The target is a Pcc1-like subunit of the KEOPS complex from a Candidatus Bathyarchaeota archaeon. Its site combines a helical face with an exposed strand near the start of the chain.

Target sequence: MEEASARIWIETPQDITRIIAEALKPEAETPSSSRSRVNLQPFTGGLLVEVEASDTAALRAAMNSYLHWIGEIMDILERLSYKGLRERRGLNVGEPL

Starting minibinder, 86 residues: SKEELKRDALDLVFQLIKDEDFREELREAVEESEEDTIKVETDDGPNKRVVEMRFEEDEDGGSGSLEIRIKRPGFPPALENEEEEN

Backbone model:
């Protein structure tokens, strides 16, 4: 029985989910901490973040780190894919960077 | 404690949601609710934000679990289908 665990479902389009999962994959595959484990599972409707930790402080640290990263990645992608798409209709014509 | 889990859950959601009106409503719902499940959503039609939280904690042991479901608008619907990779 673990001391603390969390599951976070973040609903995102599948492309976005895959980008997030790939960006965080190196961290998730090489955790050297014995206090927590993080699993990132993309699914059709979004991303599932699972954390198991030996205590509440370890859970909090892992969750804060991963959600901070996910939030920053989502903010960037949101600007590029959604708002940028709307605002860049006039700029997006013939100007890929 | 359950109160610690609630605070931790709010901090986590606030990493993903920055709307001050939504944050205030969510905090109020979490602090006033006696239930283990809390759901808050905006009423902005198709761009609504939804956060659902579920808490479980043994007050004596400090052990617990936390489930959070977050829907954050701002992404195009399906990015015009998966076929738009080009």
């Amino acid at each position: 029985m673990e001391e603390a665990s969390a599951r976070i479902w973040i609903e995102t389009p599948q492309d976005i989910t895959r980008i997030i999962a790939e960006a965080l994959k190196p961290e998730a595959e090489t955790p050297s901490s014995s206090r927590s484990r993080v699993n990132l599972q993309p699914f059709t409707g979004g991303l599932l973040v699972e954390v198991e930790a030996s205590d509440t402080a370890a859970l909090r640290a892992a969750m804060n780190s991963y959600l901070h990263w996910i939030g920053e990645i989502m903010d960037i992608l949101e600007r590029l894919s959604y708002k940028g798409l709307r605002e860049r209709r006039g700029l997006n014509v013939g100007e890929p960077l | 404690s359950k109160e610690e889990l609630k605070r931790d859950a709010l901090d986590l959601v606030f990493q993903l949601i920055k709307d001050e009106d939504f944050r205030e409503e969510l905090r109020e719902a979490v602090e006033e609710s006696e239930e283990d499940t809390i759901k808050v959503e905006t009423d902005d039609g198709p761009n609504k934000r939804v956060v659902e939280m579920r808490f479980e904690e043994d007050e004596d042991g400090g052990s617990g679990s936390l489930e959070i479901r977050i829907k954050r608008p701002g992404f195009p619907p399906a990015l015009e289908n998966e076929e738009e990779e080009n």

Structures and binding outcomes here are predictions from a model, and none is measured experimentally. The binder's first helix lies on the target's helices, and its third strand pairs with the target's strand. Each variant swaps binder residues in the working design, the best so far, and is compared with it.

Problem: What do Leu12→Trp, Gly62→Ser, Glu67→Asp and Glu85→Leu do together?

Solution: They are predicted to improve binding, and all enter the working design. In the first helix, Trp12 keeps leucine's packing on target Met63 and Leu67, reaches Leu59 and hydrogen-bonds to Asn64. On the strand, Asp67 gains a salt bridge with target Arg7. Loop residue Ser62 only grazes the target, and Leu85 makes no lasting contact. The larger ring and new charge pair are plausible contributors, though neither is tested alone.

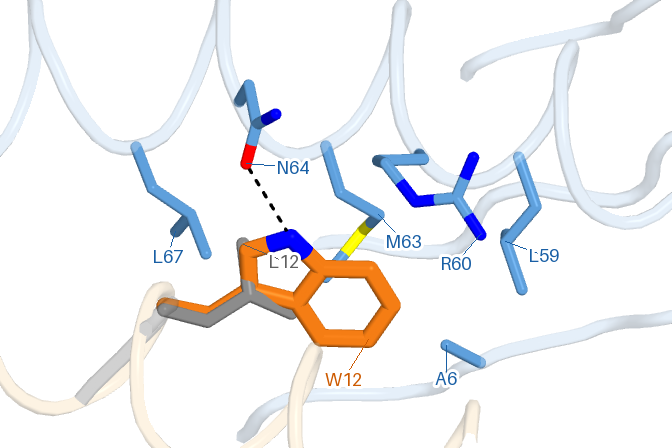
Leu12→Trp, old side chain gray and new orange, with target Leu59, Met63, Asn64 and Leu67 in blue. The close-ups each come from a single predicted structure, whose polar contacts are dashed; the discussion ignores those that don't recur across predictions.

Problem: How does Leu79→Phe fare?

Solution: Predicted binding is essentially unchanged, and the swap is dropped. Neither side chain at this loop position holds a contact with the target.

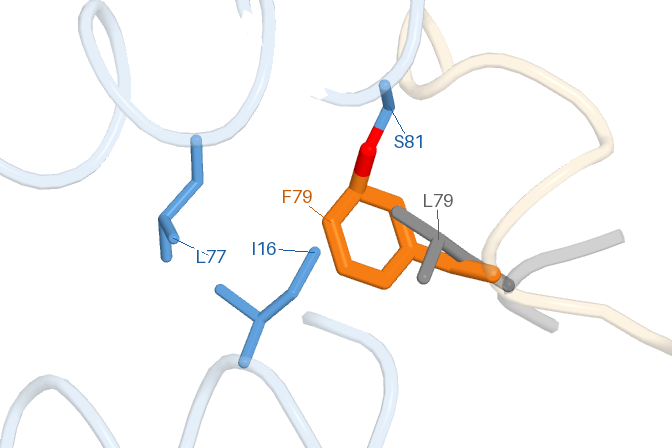
Leu79→Phe with target Ile16, Leu77 and Ser81.

Problem: What follows from Glu4→Asp, Ile70→Asp, Phe75→Leu and Glu80→Ala?

Solution: The set is predicted to impair binding. The binder shifts, and Asp70 loses isoleucine's packing on target Ile8 and its backbone bond to Trp9. In the loop, Leu75 gives up the ring's contacts with target Pro13, Met74 and Leu77. Both losses probably leave nonpolar surface poorly covered.

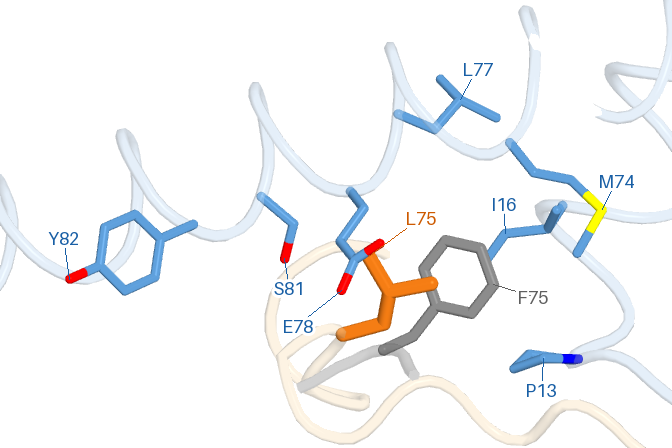
Phe75→Leu with target Pro13, Ile16, Met74, Leu77 and Glu78.

Problem: And Phe14→Pro, Gly64→Arg, Leu66→Ile and Asp67→Glu?

Solution: Predicted binding holds level, so the working design stays. Along the strand, Arg64 adds contacts with target Glu2, Glu3 and Ala4, and Ile66 meets Ala6, but Glu67 loses the bridge to target Arg7. Gains and losses may cancel, and Pro14 could also strain its helix.

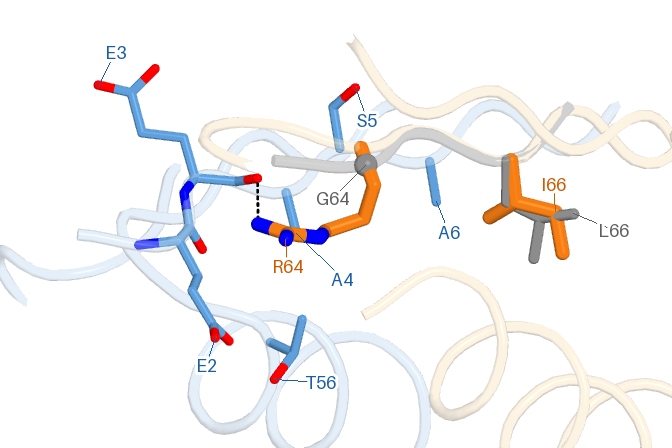
Gly64→Arg and Leu66→Ile with target Glu2, Glu3, Ala4 and Ala6.

Problem: What happens with Glu4→Ser, Leu5→Val, Leu66→Phe and Ile70→His?

Solution: This variant is predicted to impair binding. Phe66 rests on target Ala6 but loses the backbone bond to Ser5, while His70 lets go of target Ile8 and Trp9. The binder moves, suggesting that these rings fit the paired strands poorly. The helix swaps remove only faint contacts.

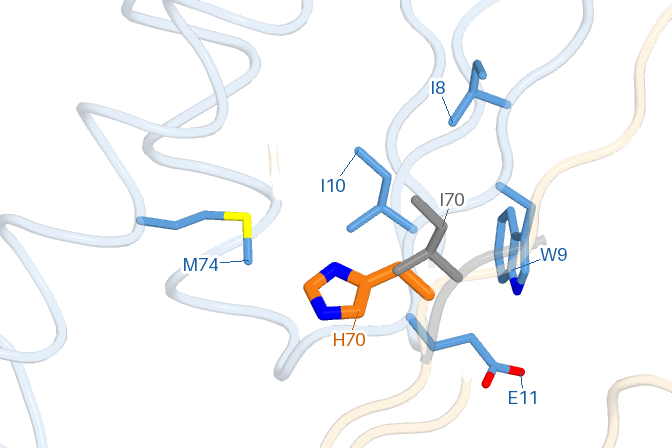
Ile70→His with target Ile8, Trp9 and Glu11.

Problem: Where do Glu4→Ser, Leu16→Lys, Ala78→Val and Leu79→Pro lead?

Solution: Together they are predicted to impair binding. Binder Leu16, in the first helix, sat against target Ile10 and Ile70. Lysine keeps Ile10 but trades Ile70 for Leu67, and the binder repositions. A charge in this oily patch probably costs more than Pro79 gains by meeting target Trp9.

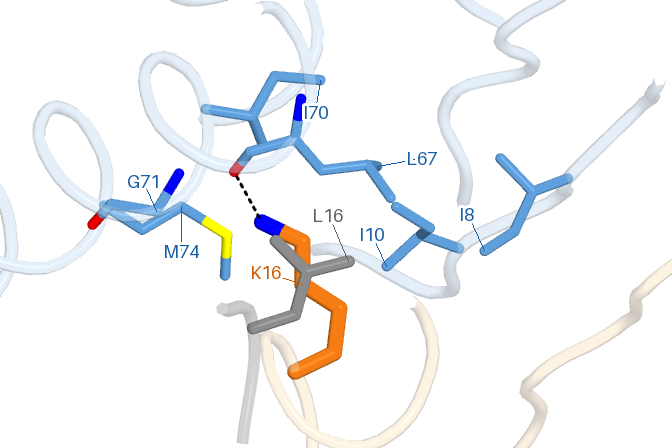
Leu16→Lys with target Ile10, Leu67 and Ile70.

Problem: What is the effect of Leu66→Ala with Glu84→Leu?

Solution: The pair is predicted to improve binding and joins the working design. Ala66 preserves the backbone bonds to target Ser5 and Arg7, while position 84 stays clear of the target. Binder Glu4 now hydrogen-bonds to target Thr56 and forms a salt bridge with Arg60. A smaller residue at 66 may let the helix settle, though the swaps' own contacts do not explain the gain.

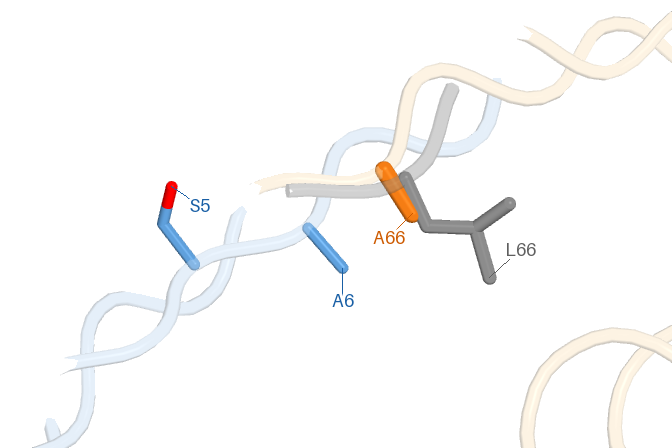
Leu66→Ala with target Ser5 and Ala6.

Problem: How about Asp8→Glu, Gln15→Ser, Asp67→Lys and Ile68→Leu?

Solution: The combination is predicted to impair binding. Lys67 puts a positive charge beside target Arg7, probably turning attraction into repulsion, and the shorter Ser15 no longer reaches target His68. Glu8 and Leu68 keep their predecessors' contacts.

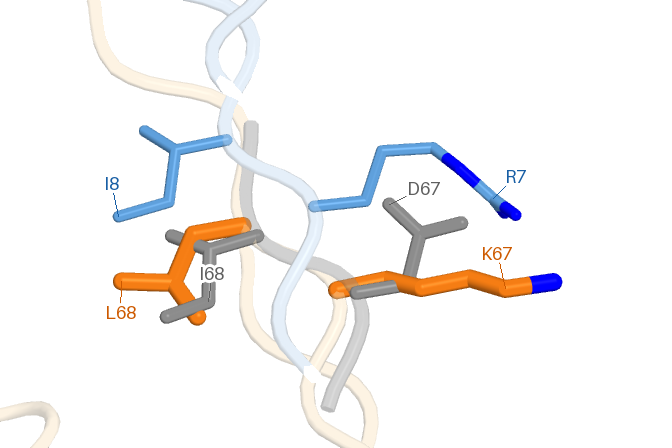
Ile68→Leu and Asp67→Lys with target Arg7 and Ile8.

Problem: What comes of Asp8→Arg, Arg69→Leu, Ile70→Leu and Arg72→Tyr?

Solution: These swaps are predicted to impair binding. In the helix, Arg8 faces target Arg60 with a like charge where aspartate formed a salt bridge. On the strand, Leu69 loses the bridge to target Glu11, and Tyr72 those to Asp75 and Glu78. Leu70 keeps its contacts, so poorer charge matching is a likely factor.

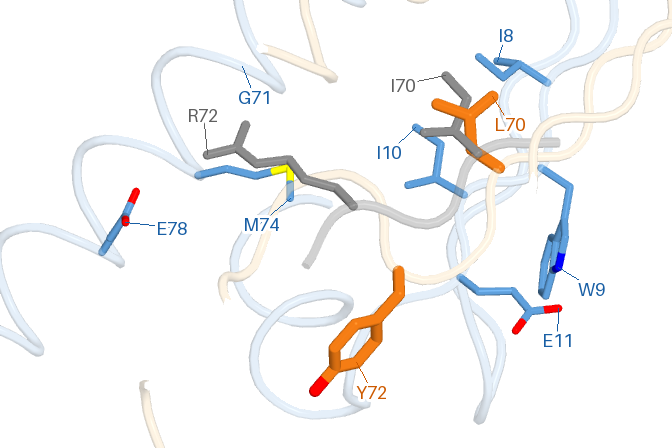
Ile70→Leu and Arg72→Tyr with target Ile8, Glu11, Met74 and Glu78.

Problem: What does Leu16→Arg do alone?

Solution: It is predicted to impair binding severely. Arginine stays on target Ile10 but leaves Ile70 for Met74, and the binder shifts. As with lysine, the likely difficulty is fitting a long, charged side chain among nonpolar ones.

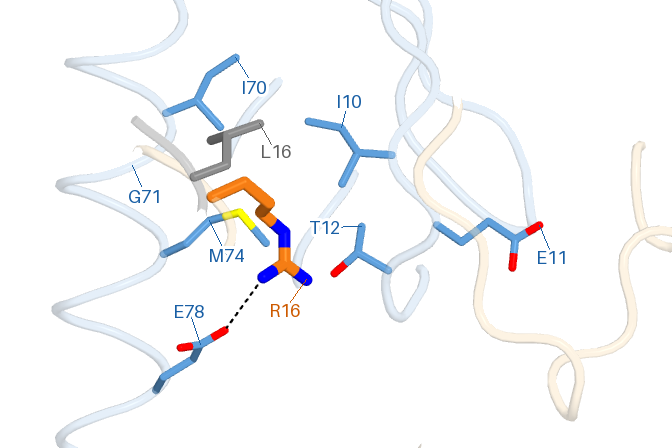
Leu16→Arg with target Ile10, Ile70 and Met74.

Problem: What does Gly64→Leu do alone?

Solution: Leucine is predicted to improve binding and is carried forward. It retains glycine's backbone bonds to target Glu3 and Ser5 and adds packing against Glu2. That contact may help, as may leucine's greater tendency to form a strand. Arginine here also added contacts, but its accompanying swaps obscure its effect.

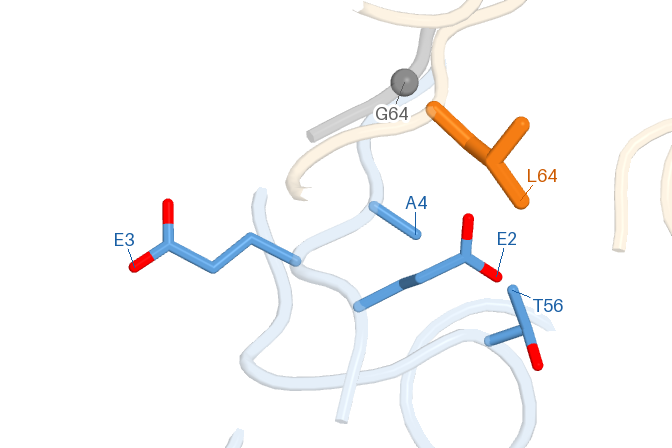
Gly64→Leu with target Glu2, Glu3 and Ala4.

Problem: How do Ser1→Ala, Pro73→Lys, Leu79→His and Asn86→Ala compare?

Solution: They leave predicted binding about the same and are not kept. All lie in loops or at chain ends. Ala1 loses a hydrogen bond to target Glu2, Lys73 just brushes target Glu78, and the others make no lasting contact.

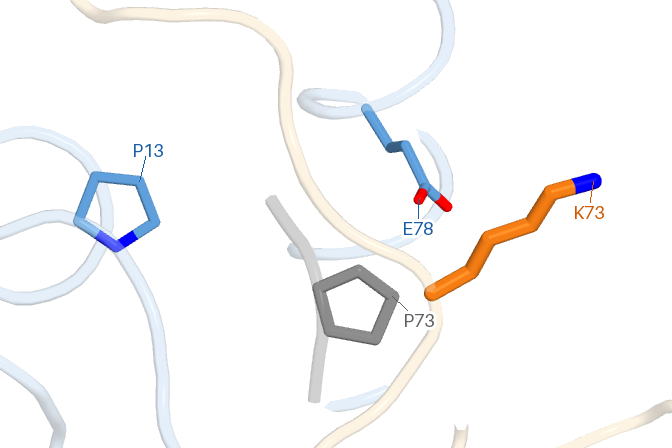
Pro73→Lys with target Pro13 and Glu78.

Problem: What results from Ser1→Lys with Ile68→Tyr?

Solution: The pair is predicted to impair binding sharply. Lys1 loses the bond to target Glu2, as alanine did with little consequence. Tyr68 keeps its strand contacts, but binder Trp12 comes away from target Ala6 and Ile8. The bulky tyrosine may crowd the tryptophan.

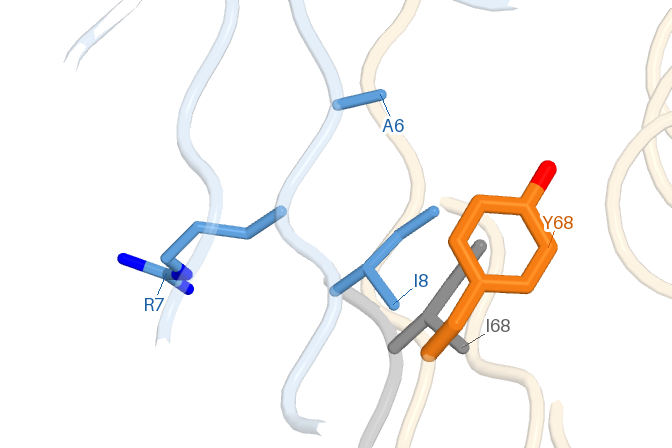
Ile68→Tyr with target Ala6, Arg7 and Ile8.

Problem: And Ala66→Ile with Ile70→Leu?

Solution: Here the swaps are predicted to impair binding greatly. Both strand positions keep their contacts, yet the binder shifts: Asp8 loses its bridge to target Arg60, and Trp12 leaves target Leu59. Altered side-chain shape may displace the helix. Isoleucine at 66 was tolerated in an earlier combination, so it cannot simply take the blame.

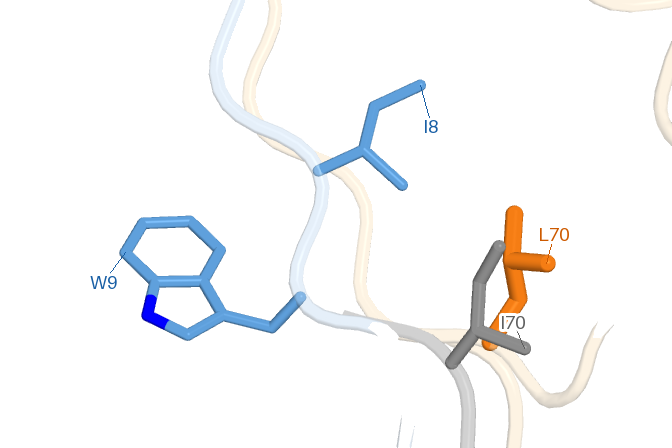
Ile70→Leu with target Ile8 and Trp9.

Problem: What happens with Ser63→Arg, Ile70→His, Pro73→Leu and Asn81→His?

Solution: The variant is predicted to impair binding heavily. His70 loses the packing on target Ile8 and the backbone bonds to Trp9 and Glu11, while Arg63 leaves target Glu3. The binder shifts, apparently loosened at both ends of the strand, and the loop swaps add almost no contact.

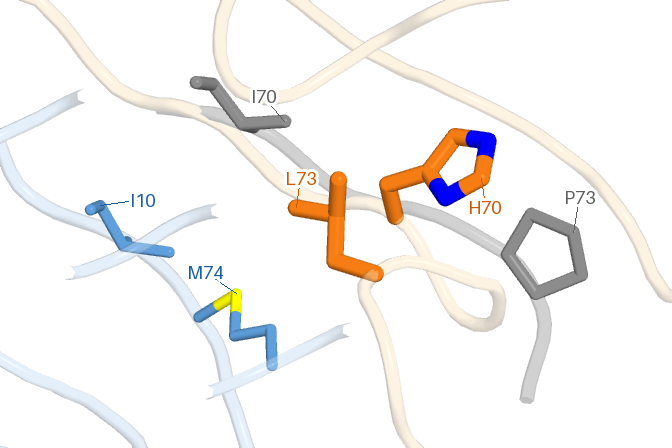
Ile70→His and Pro73→Leu, the old binder laid onto the new pose, with target Ile10 and Met74.

Problem: What do Gln15→His and Leu79→Glu change?

Solution: Predicted binding barely moves, and neither is adopted. His15 stays on target Leu67 and exchanges glutamine's hydrogen bond to the His68 backbone for one to Asn64, which binder Trp12 gives up. This looks like a reshuffling of partners, and Glu79 makes no lasting contact.

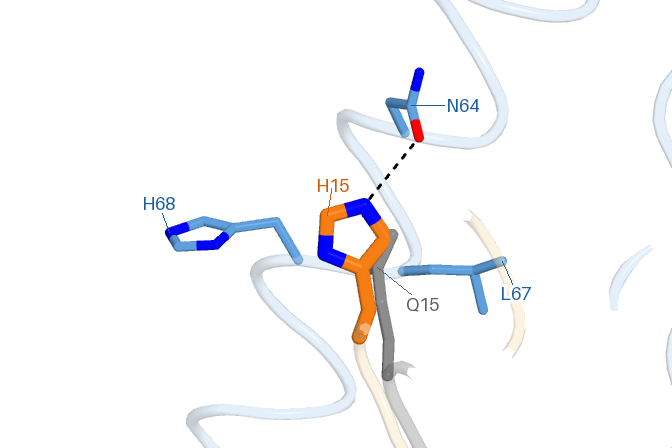
Gln15→His with target Asn64, Leu67 and His68.

The best design overall carries Leu12→Trp, Gly62→Ser, Gly64→Leu, Leu66→Ala, Glu67→Asp, Glu84→Leu and Glu85→Leu. It is predicted to bind far better than the start, with a confidently modelled interface.

Final sequence: SKEELKRDALDWVFQLIKDEDFREELREAVEESEEDTIKVETDDGPNKRVVEMRFEEDEDGSSLSADIRIKRPGFPPALENEELLN

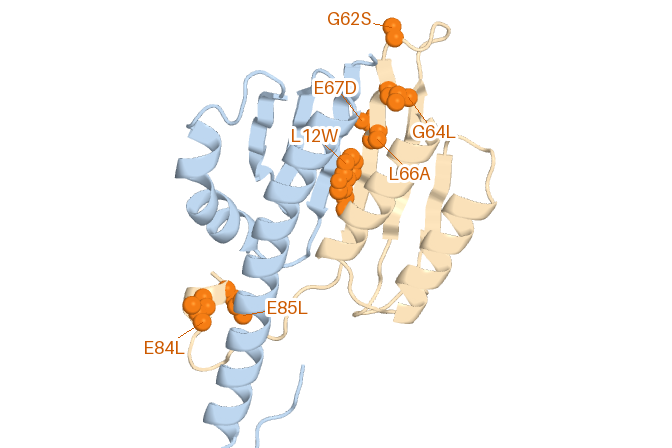
The final complex, target pale blue and binder pale orange, with side chains that differ from the start as orange spheres.

The predictions favor a binder strand paired with target Glu3 through Glu11, beside a helix covering the nonpolar face. On that helix, they favor tryptophan at 12 against target Leu59, Met63 and Leu67, and leucine at 16 against target Ile10 and Ile70. The strand does best with leucine at 64, a small residue at 66, and isoleucines at 68 and 70 over target Ile8. Binder Phe75 extends the cover to target Ile16, Met74 and Leu77.

Charges are best matched, with acids at binder 8 and 67 facing target Arg60 and Arg7, and arginines at 69 and 72 near the target's acidic residues. The predictions discourage positive charge at 8, 16 or 67, rings at 68 or 70, and a polar residue at 70, while position 79 seems to matter little. Only the preferences at 16 and 64 and the tolerance at 79 have support from single swaps; the rest are inferred from combinations.